Mutating a minibinder against a plasmid mobilization protein

The target was a plasmid mobilization protein from Chamaesiphon sp.

Target sequence: MQEVDKRSNRVTIRLTDAERSTLRGNAEKLRLDESEYVRKMLGKGEIKQIVIPKVNQDTLQELVKLQIELNRQGINFNQLVKLLHSQQQVAPEIVSGVAALATVHKQTQVIVTTCHSQLIKLHDREN

Starting binder sequence: IKEIFIINLKNYVKSLTIAAKLMAPFNENAEEFLELAKELQEQADELEKISDDDDDDDDDDVIKKAIEALEKAQEILEKLSK

Computed backbone of the complex, before any changes:
Amino acid sequence: MQEVDKRSNRVTIRLTDAERSTLRGNAEKLRLDESEYVRKMLGKGEIKQIVIPKVNQDTLQELVKLQIELNRQGINFNQLVKLLHSQQQVAPEIVSGVAALATVHKQTQVIVTTCHSQLIKLHDREN
Amino acid sequence: IKEIFIINLKNYVKSLTIAAKLMAPFNENAEEFLELAKELQEQADELEKISDDDDDDDDDDVIKKAIEALEKAQEILEKLSK
Repeated sequence: MQEVDKRSNRVTIRLTDAERSTLRGNAEKLRLDESEYVRKMLGKGEIKQIVIPKVNQDTLQELVKLQIELNRQGINFNQLVKLLHSQQQVAPEIVSGVAALATVHKQTQVIVTTCHSQLIKLHDREN
Repeated sequence: IKEIFIINLKNYVKSLTIAAKLMAPFNENAEEFLELAKELQEQADELEKISDDDDDDDDDDVIKKAIEALEKAQEILEKLSK
């Protein structure tokens, strides 16, 4: 019996532009050509398990509750900003702080709404 | 006016903390998000205490704490958007 250490097999894979750049960059960092980088990854004998958490109904319900509360806060923030702008005796620092708060709150509403929409899609695929 | 701002900031920070906890399992930096949310909650608690003081020096403390809380909120938002 002979142990054969020849590279007689070929595998072809398609990569996105981003995947292609990542492979090249990782190989360059190690001063390896791309084939040797891939061979070293195989030689580790370890694959990092990608775990995507299952989206359950409790998570979706809590996101809806959060969206409702954020909307209520947004109404309150808008009213507060209008009140502060109508009064000339408020320290400018407080006015600026309220405006900054309203800005980050709006960004939070967008992020939460986006996350909720994405998790609904994942949940529908799994059920 | 200051009390109203502090109440609204506290409510927002609490909601951002909940958002971080709910979205963290779907992000590889989950533990870091939870730590940032805890820090933000601590800042909100400190802001709440300032409303009990009557001194003129408290105005500077309120502004400083509010800025710190908003900066922490922005850090969390940046990490959540990645």

Every structure described here, and every gain, loss or tie in binding, was computed rather than measured.

The first mutant changed tyrosine 12 to threonine in the binder's first helix, and predicted binding deteriorated. Tyr12 had rested against the target's Leu101, Val104, His105 and Thr108 and hydrogen-bonded to Thr108. Threonine kept only Leu101. It was probably too short to fill this space, and new contacts elsewhere did not compensate.

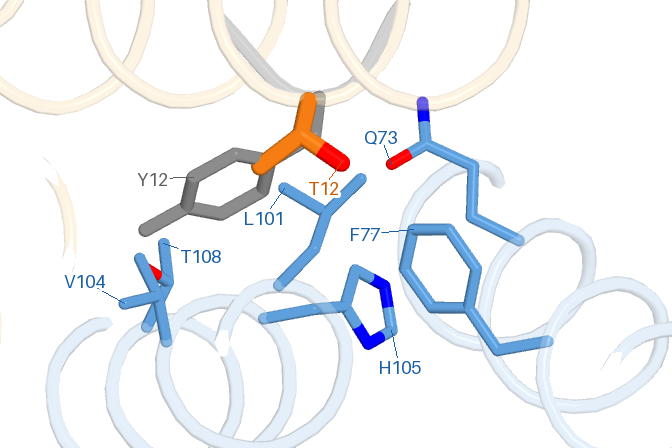
Tyrosine 12 to threonine, with the old side chain in gray, the new one in orange, and target residues including Leu101, Val104, His105 and Thr108 in blue. Each close-up shows one of several predicted models, with close polar atoms joined by dashes; some don't hold up in repeat predictions, and the text doesn't count them.

Mutating asparagine 8 to aspartate, also in the first helix, left computed binding about unchanged. Asn8 had leaned on the target's Phe77, whereas aspartate only grazed that ring and its neighbors. A polar side chain of similar size seemed acceptable, but ties were not carried forward, so the starting sequence remained the working design.

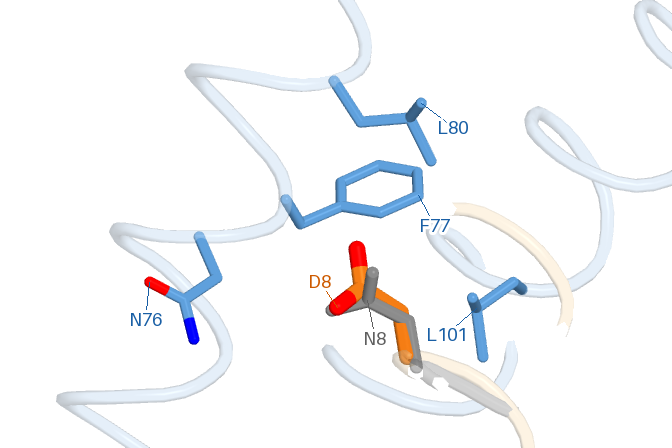
Asparagine 8 to aspartate, beside target Asn76, Phe77, Leu80 and Leu101.

For the isoleucine 18 to lysine mutant, predicted affinity stayed level. Lysine preserved this first-helix position's contact with target Leu66 and added a salt bridge to Glu69. Pairing charges means partly stripping them of water, which may have canceled the benefit.

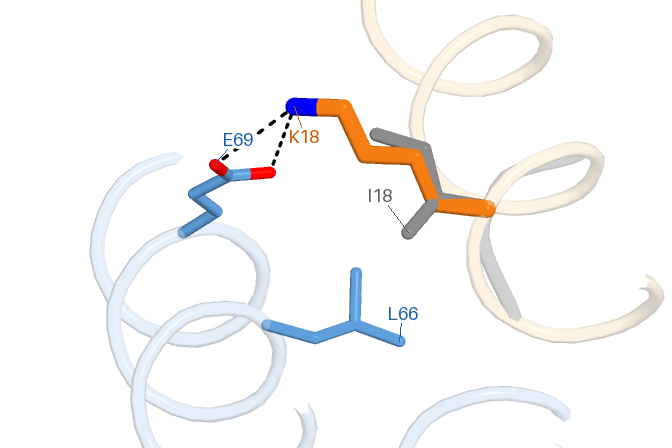
Isoleucine 18 to lysine, with target Leu66 and Glu69.

With phenylalanine 5 mutated to isoleucine, binding was expected to fall. The ring had extended from the first helix across the target's Gly97, Val98 and Leu101, while isoleucine reached only Val98. Glycine leaves a hollow on a helix surface, which a broad ring probably covered better than a branched chain could.

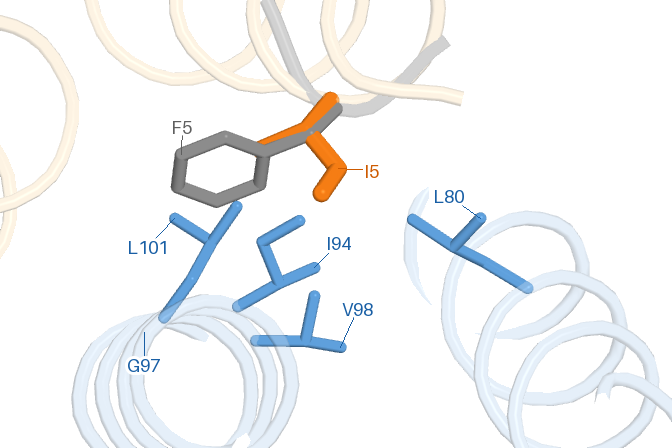
Phenylalanine 5 to isoleucine, near target Gly97, Val98 and Leu101.

Changing leucine 77 to tryptophan in the third helix gave a predicted binder inferior to the working design. Tryptophan retained target Thr108 and Ile111 but exchanged Val104 for Gln107. The contacts alone did not explain the decline, though the double ring may have been too bulky.

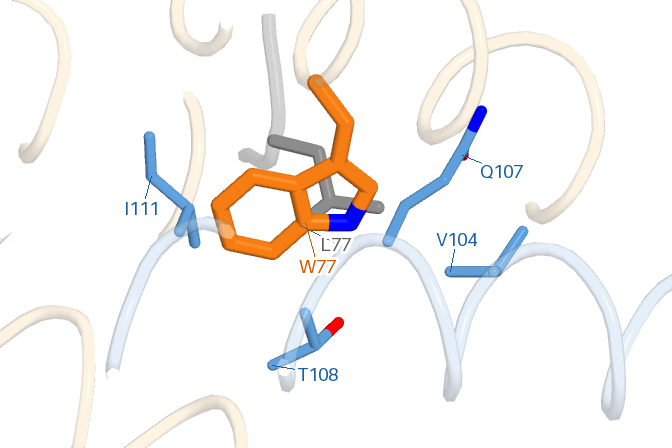
Leucine 77 to tryptophan, among target Val104, Gln107, Thr108 and Ile111.

The prediction for leucine 22 to asparagine was neutral. Leu22, late in the first helix, had lain against target Glu62 and Leu63, and asparagine merely brushed them. That packing apparently contributed little.

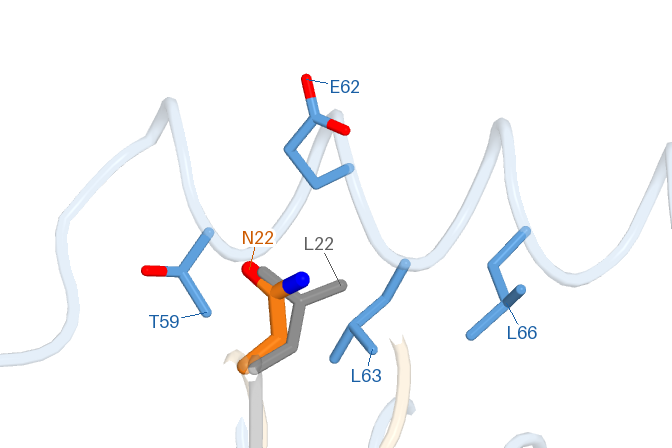
Leucine 22 to asparagine, facing target Thr59, Glu62 and Leu63.

When glutamate 31 was changed to glutamine, modelled binding held steady. Neither side chain made a lasting contact with the target from this site in the second helix, which plausibly explained why removing the charge mattered so little.

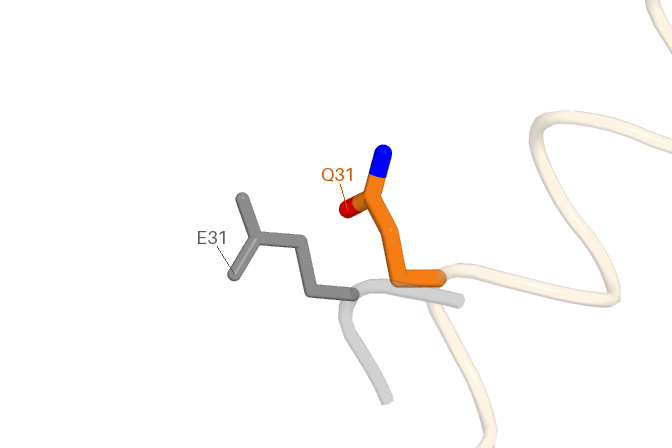
Glutamate 31 to glutamine, with the old binder laid onto the new pose and no target residue near enough to draw.

The mutation of tyrosine 12 to alanine greatly weakened predicted binding. Alanine gave up the ring's packing and the hydrogen bond to target Thr108, and scarcely reached Gln73 and Leu101. Together with the milder loss for threonine, this suggested that the penalty grew as the side chain shrank.

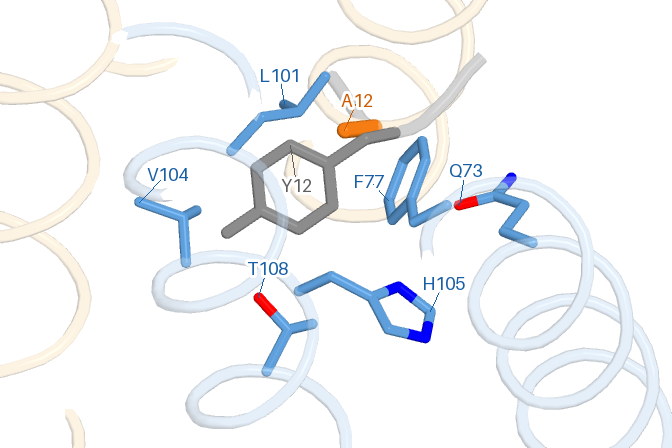
Tyrosine 12 to alanine, with target Gln73, Leu101, Val104, His105 and Thr108.

For isoleucine 1 to methionine, computed affinity rose. At the binder's amino terminus, methionine kept the contacts with target Leu83 and Leu84 and also reached Ile94, while binder Ile67 picked up target Ser96. Similar added contacts had appeared in neutral mutants, so the advantage may instead have lain in how a flexible, unbranched chain fitted this hydrophobic patch. This mutant became the working design.

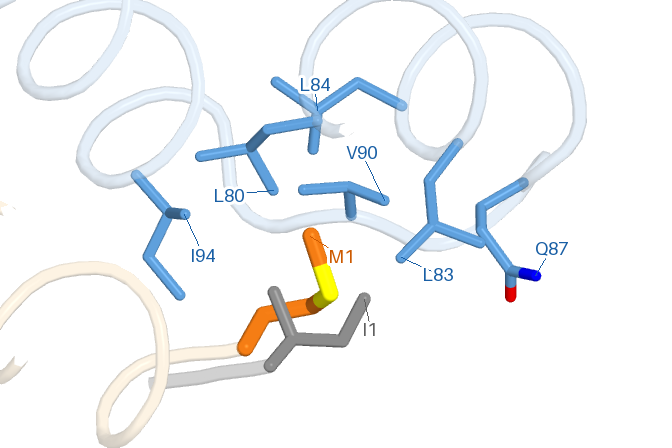
Isoleucine 1 to methionine, near target Leu83, Leu84 and Ile94.

With phenylalanine 5 changed to valine, binding was expected to fall sharply. Valine touched target Leu84 in place of Gly97, Val98 and Leu101. Its neighbors suffered too: binder Met1 lost target Leu84 and Ile94, and binder Asn8 lost target Phe77. Being smaller than isoleucine, valine probably left a gap that unsettled this end of the helix.

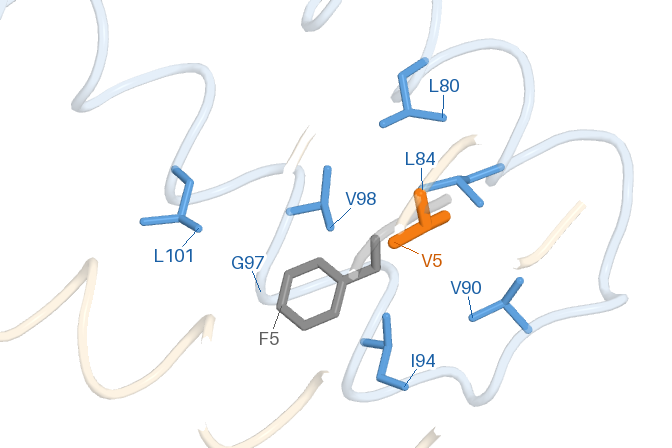
Phenylalanine 5 to valine, with target Leu84, Gly97, Val98 and Leu101.

Mutating methionine 1 to phenylalanine made the binder inferior to the working design in predicted affinity. The ring held target Leu83 and Leu84 but met Gln87 and Val90 instead of Ile94, and binder Tyr12 lost a hydrogen bond it had been making to the backbone of target Val104. A rigid ring may have adapted less well than methionine, which was retained.

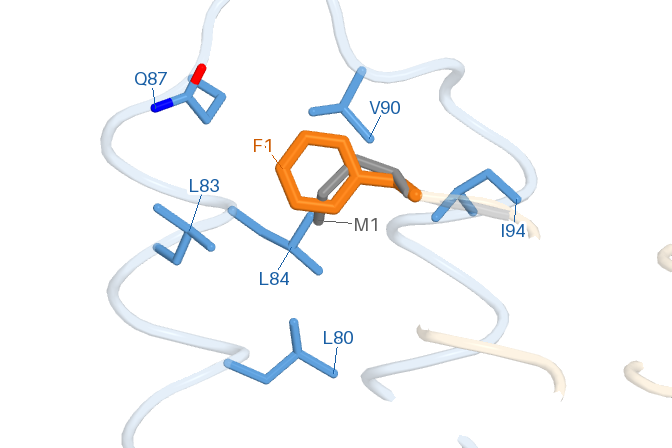
Methionine 1 to phenylalanine, among target Leu83, Leu84, Gln87, Val90 and Ile94.

The computed effect of leucine 77 to phenylalanine was neutral. In the working design Leu77 now touched target Val104, Gln107 and Ile111, and phenylalanine did the same, although binder Tyr12 lost its bond to the target backbone and binder Ser81 slipped off target Ile111. The site seemed to accommodate a single ring better than tryptophan's two. Leucine stayed.

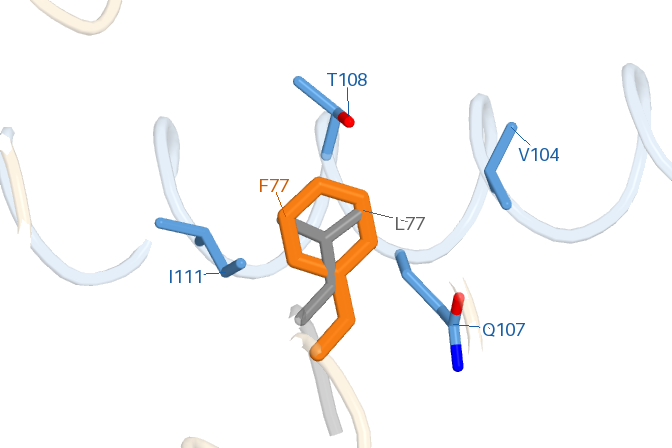
Leucine 77 to phenylalanine, beside target Val104, Gln107 and Ile111.

On changing proline 25 to lysine, predicted binding deteriorated badly. Pro25, in the loop after the first helix, had sat against target Pro53, whereas lysine hydrogen-bonded to Thr59. Distant contacts shifted as well, with binder Asn8 and Leu9 losing target Phe77 and Leu101, respectively. Proline restricts the backbone, so it may have helped position both the loop and the helix.

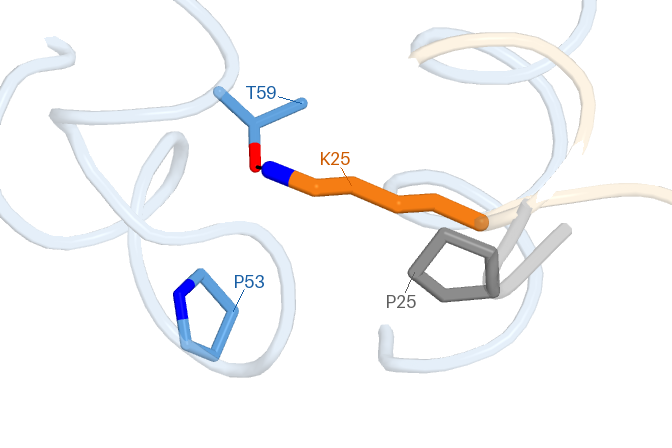
Proline 25 to lysine, with target Pro53 and Thr59.

The mutation of phenylalanine 26 to tyrosine improved modelled binding. In the same loop, tyrosine preserved the packing against target Pro53, Val55 and Leu119, added Ile52, and hydrogen-bonded to the backbone of Lys54. Elsewhere, binder Gln74 gained a backbone hydrogen bond with target Gln107, and binder Met1 let go of target Ile94. The hydroxyl probably supplied a polar anchor without sacrificing the ring's fit. Tyr26 joined Met1 in the working design.

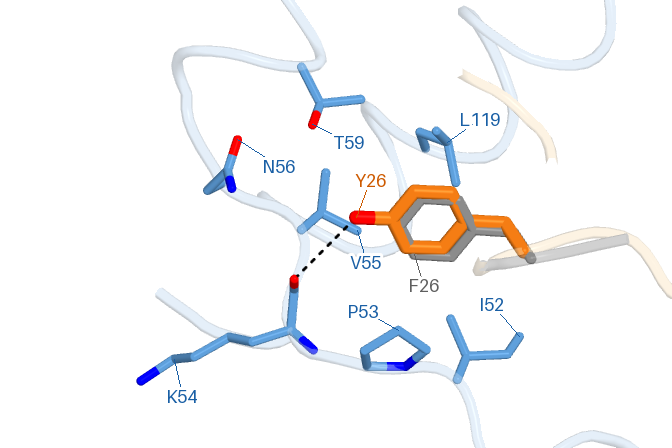
Phenylalanine 26 to tyrosine, near target Ile52, Pro53, Lys54, Val55 and Leu119.

For the leucine 22 to proline mutant, predicted affinity fell steeply. Proline kept target Leu63 but not Glu62, and binder Ile18 and Met23 lost target Leu66 and Ile111, respectively. Since asparagine had been tolerated here, lost leucine packing was an unlikely cause. Proline lacks the backbone amide hydrogen used in helical bonding and probably distorted the helix.

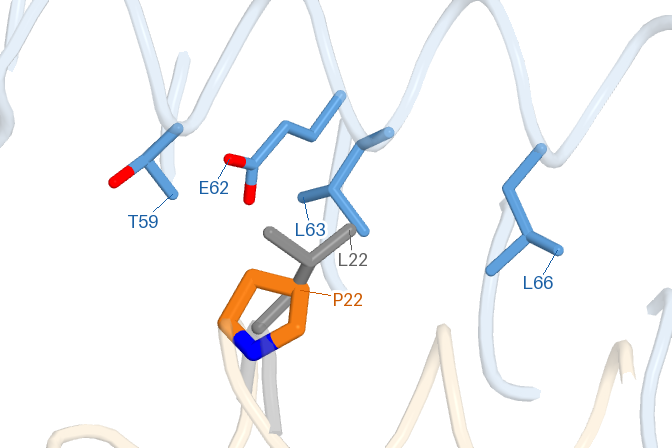
Leucine 22 to proline, facing target Glu62, Leu63 and Leu66.

Changing glutamate 78 to asparagine left the binder on par with the working design in predicted binding. Glu78, in the third helix, had hardly met target Gln107, while asparagine hydrogen-bonded to it. That bond may simply have replaced one to water, and the mutation was not kept.

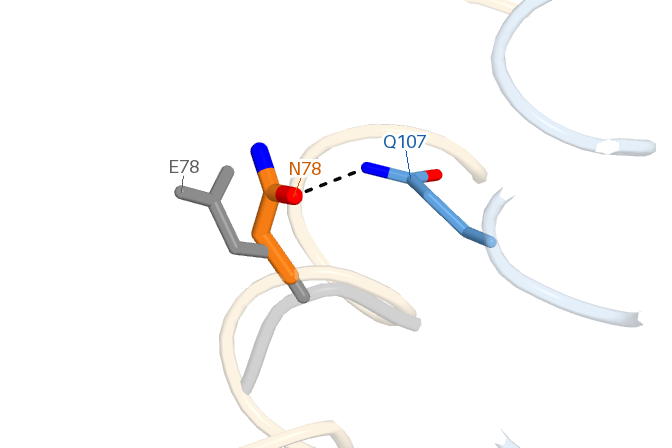
Glutamate 78 to asparagine, beside target Gln107.

The prediction for leucine 77 to asparagine was unfavorable. Asparagine still touched target Gln107 and Ile111 and even hydrogen-bonded to Gln107, but it lost Val104, and binder Gln74 lost its own bond to target Gln107. Tryptophan had also lost Val104, whereas phenylalanine had kept it, suggesting that this hydrophobic contact mattered.

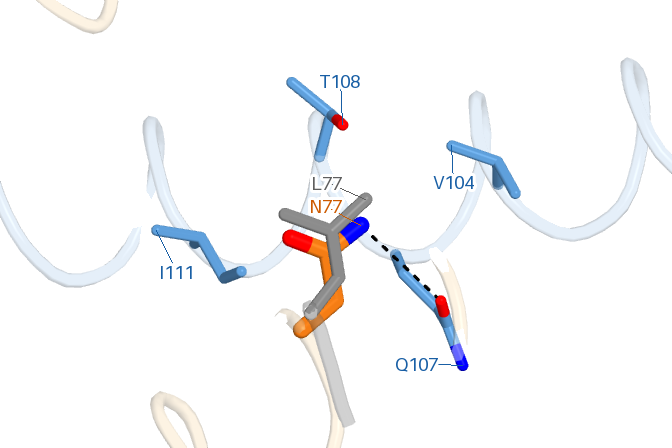
Leucine 77 to asparagine, with target Val104, Gln107 and Ile111.

With asparagine 8 mutated to leucine, computed binding deteriorated. Leucine still met target Phe77, so the local contact offered no explanation. The losses lay elsewhere, including binder Lys2 against target Ile94 and the backbone hydrogen bond between binder Asn11 and target Gln73. Given the tolerance for aspartate, a compact polar residue may have let the helix sit better.

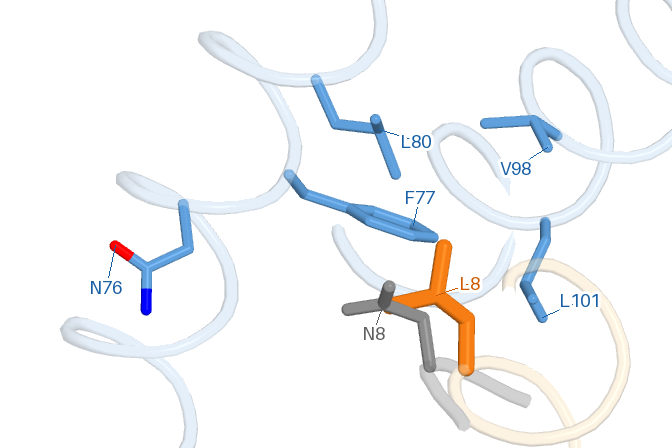
Asparagine 8 to leucine, near target Asn76, Phe77 and Leu80.

Mutating leucine 70 to methionine greatly weakened predicted binding. From the third helix, Leu70 had pressed against target Ala100 and Leu101, but methionine moved to Val104. Binder Tyr12 lost its bond to that residue's backbone, and binder Phe33 and Ile67 lost target Ile111 and Glu93, respectively. Both side chains are hydrophobic, so leucine's shape was probably what counted.

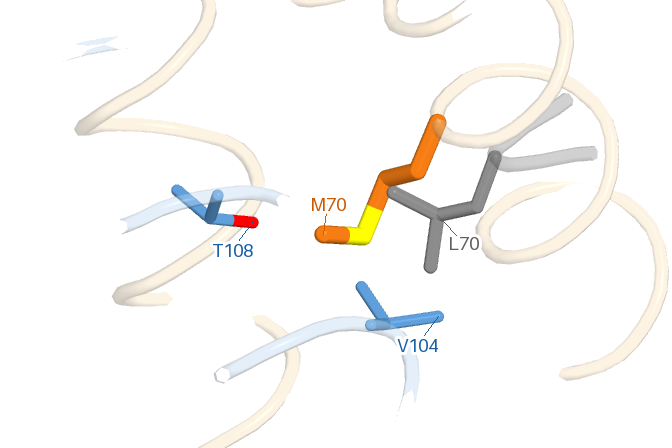
Leucine 70 to methionine, with the old binder laid onto the new pose, beside target Val104 and Thr108.

The best design overall carried isoleucine 1 to methionine and phenylalanine 26 to tyrosine. It was predicted to bind better than the start, and its interface was modelled with confidence.

Final binder sequence: MKEIFIINLKNYVKSLTIAAKLMAPYNENAEEFLELAKELQEQADELEKISDDDDDDDDDDVIKKAIEALEKAQEILEKLSK

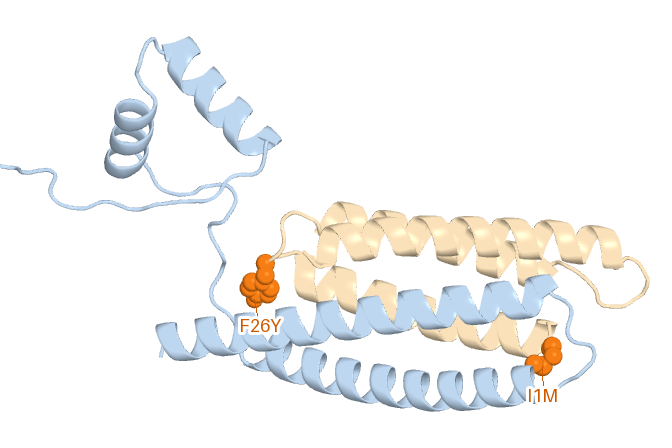
The whole final complex, with the target in pale blue, the binder in pale orange, and the side chains that differ from the start as orange spheres.

Taken together, the predictions favored a binder that covered the target helix from Gly97 to Ile111 with well-fitted, largely hydrophobic side chains: aromatic rings at binder positions 5 and 12, leucine at 70, and leucine or phenylalanine at 77. At one end of the interface they favored a flexible methionine at position 1, against target Leu83 and Leu84. At the other they favored binder Pro25 beside Tyr26, which combined packing around target Pro53 with a hydrogen bond to the backbone. Binder position 8 did best with a small polar residue, while 18, 22, 31 and 78 accepted polar replacements without benefit.

The predictions argued against shrinking the rings at binder positions 5 and 12, placing phenylalanine at 1, leucine at 8 or methionine at 70, and making 77 very bulky or small and polar. They also disfavored putting proline into the first helix at 22 or trading the loop's proline for lysine. A new hydrogen bond or salt bridge was not by itself enough to improve predicted binding.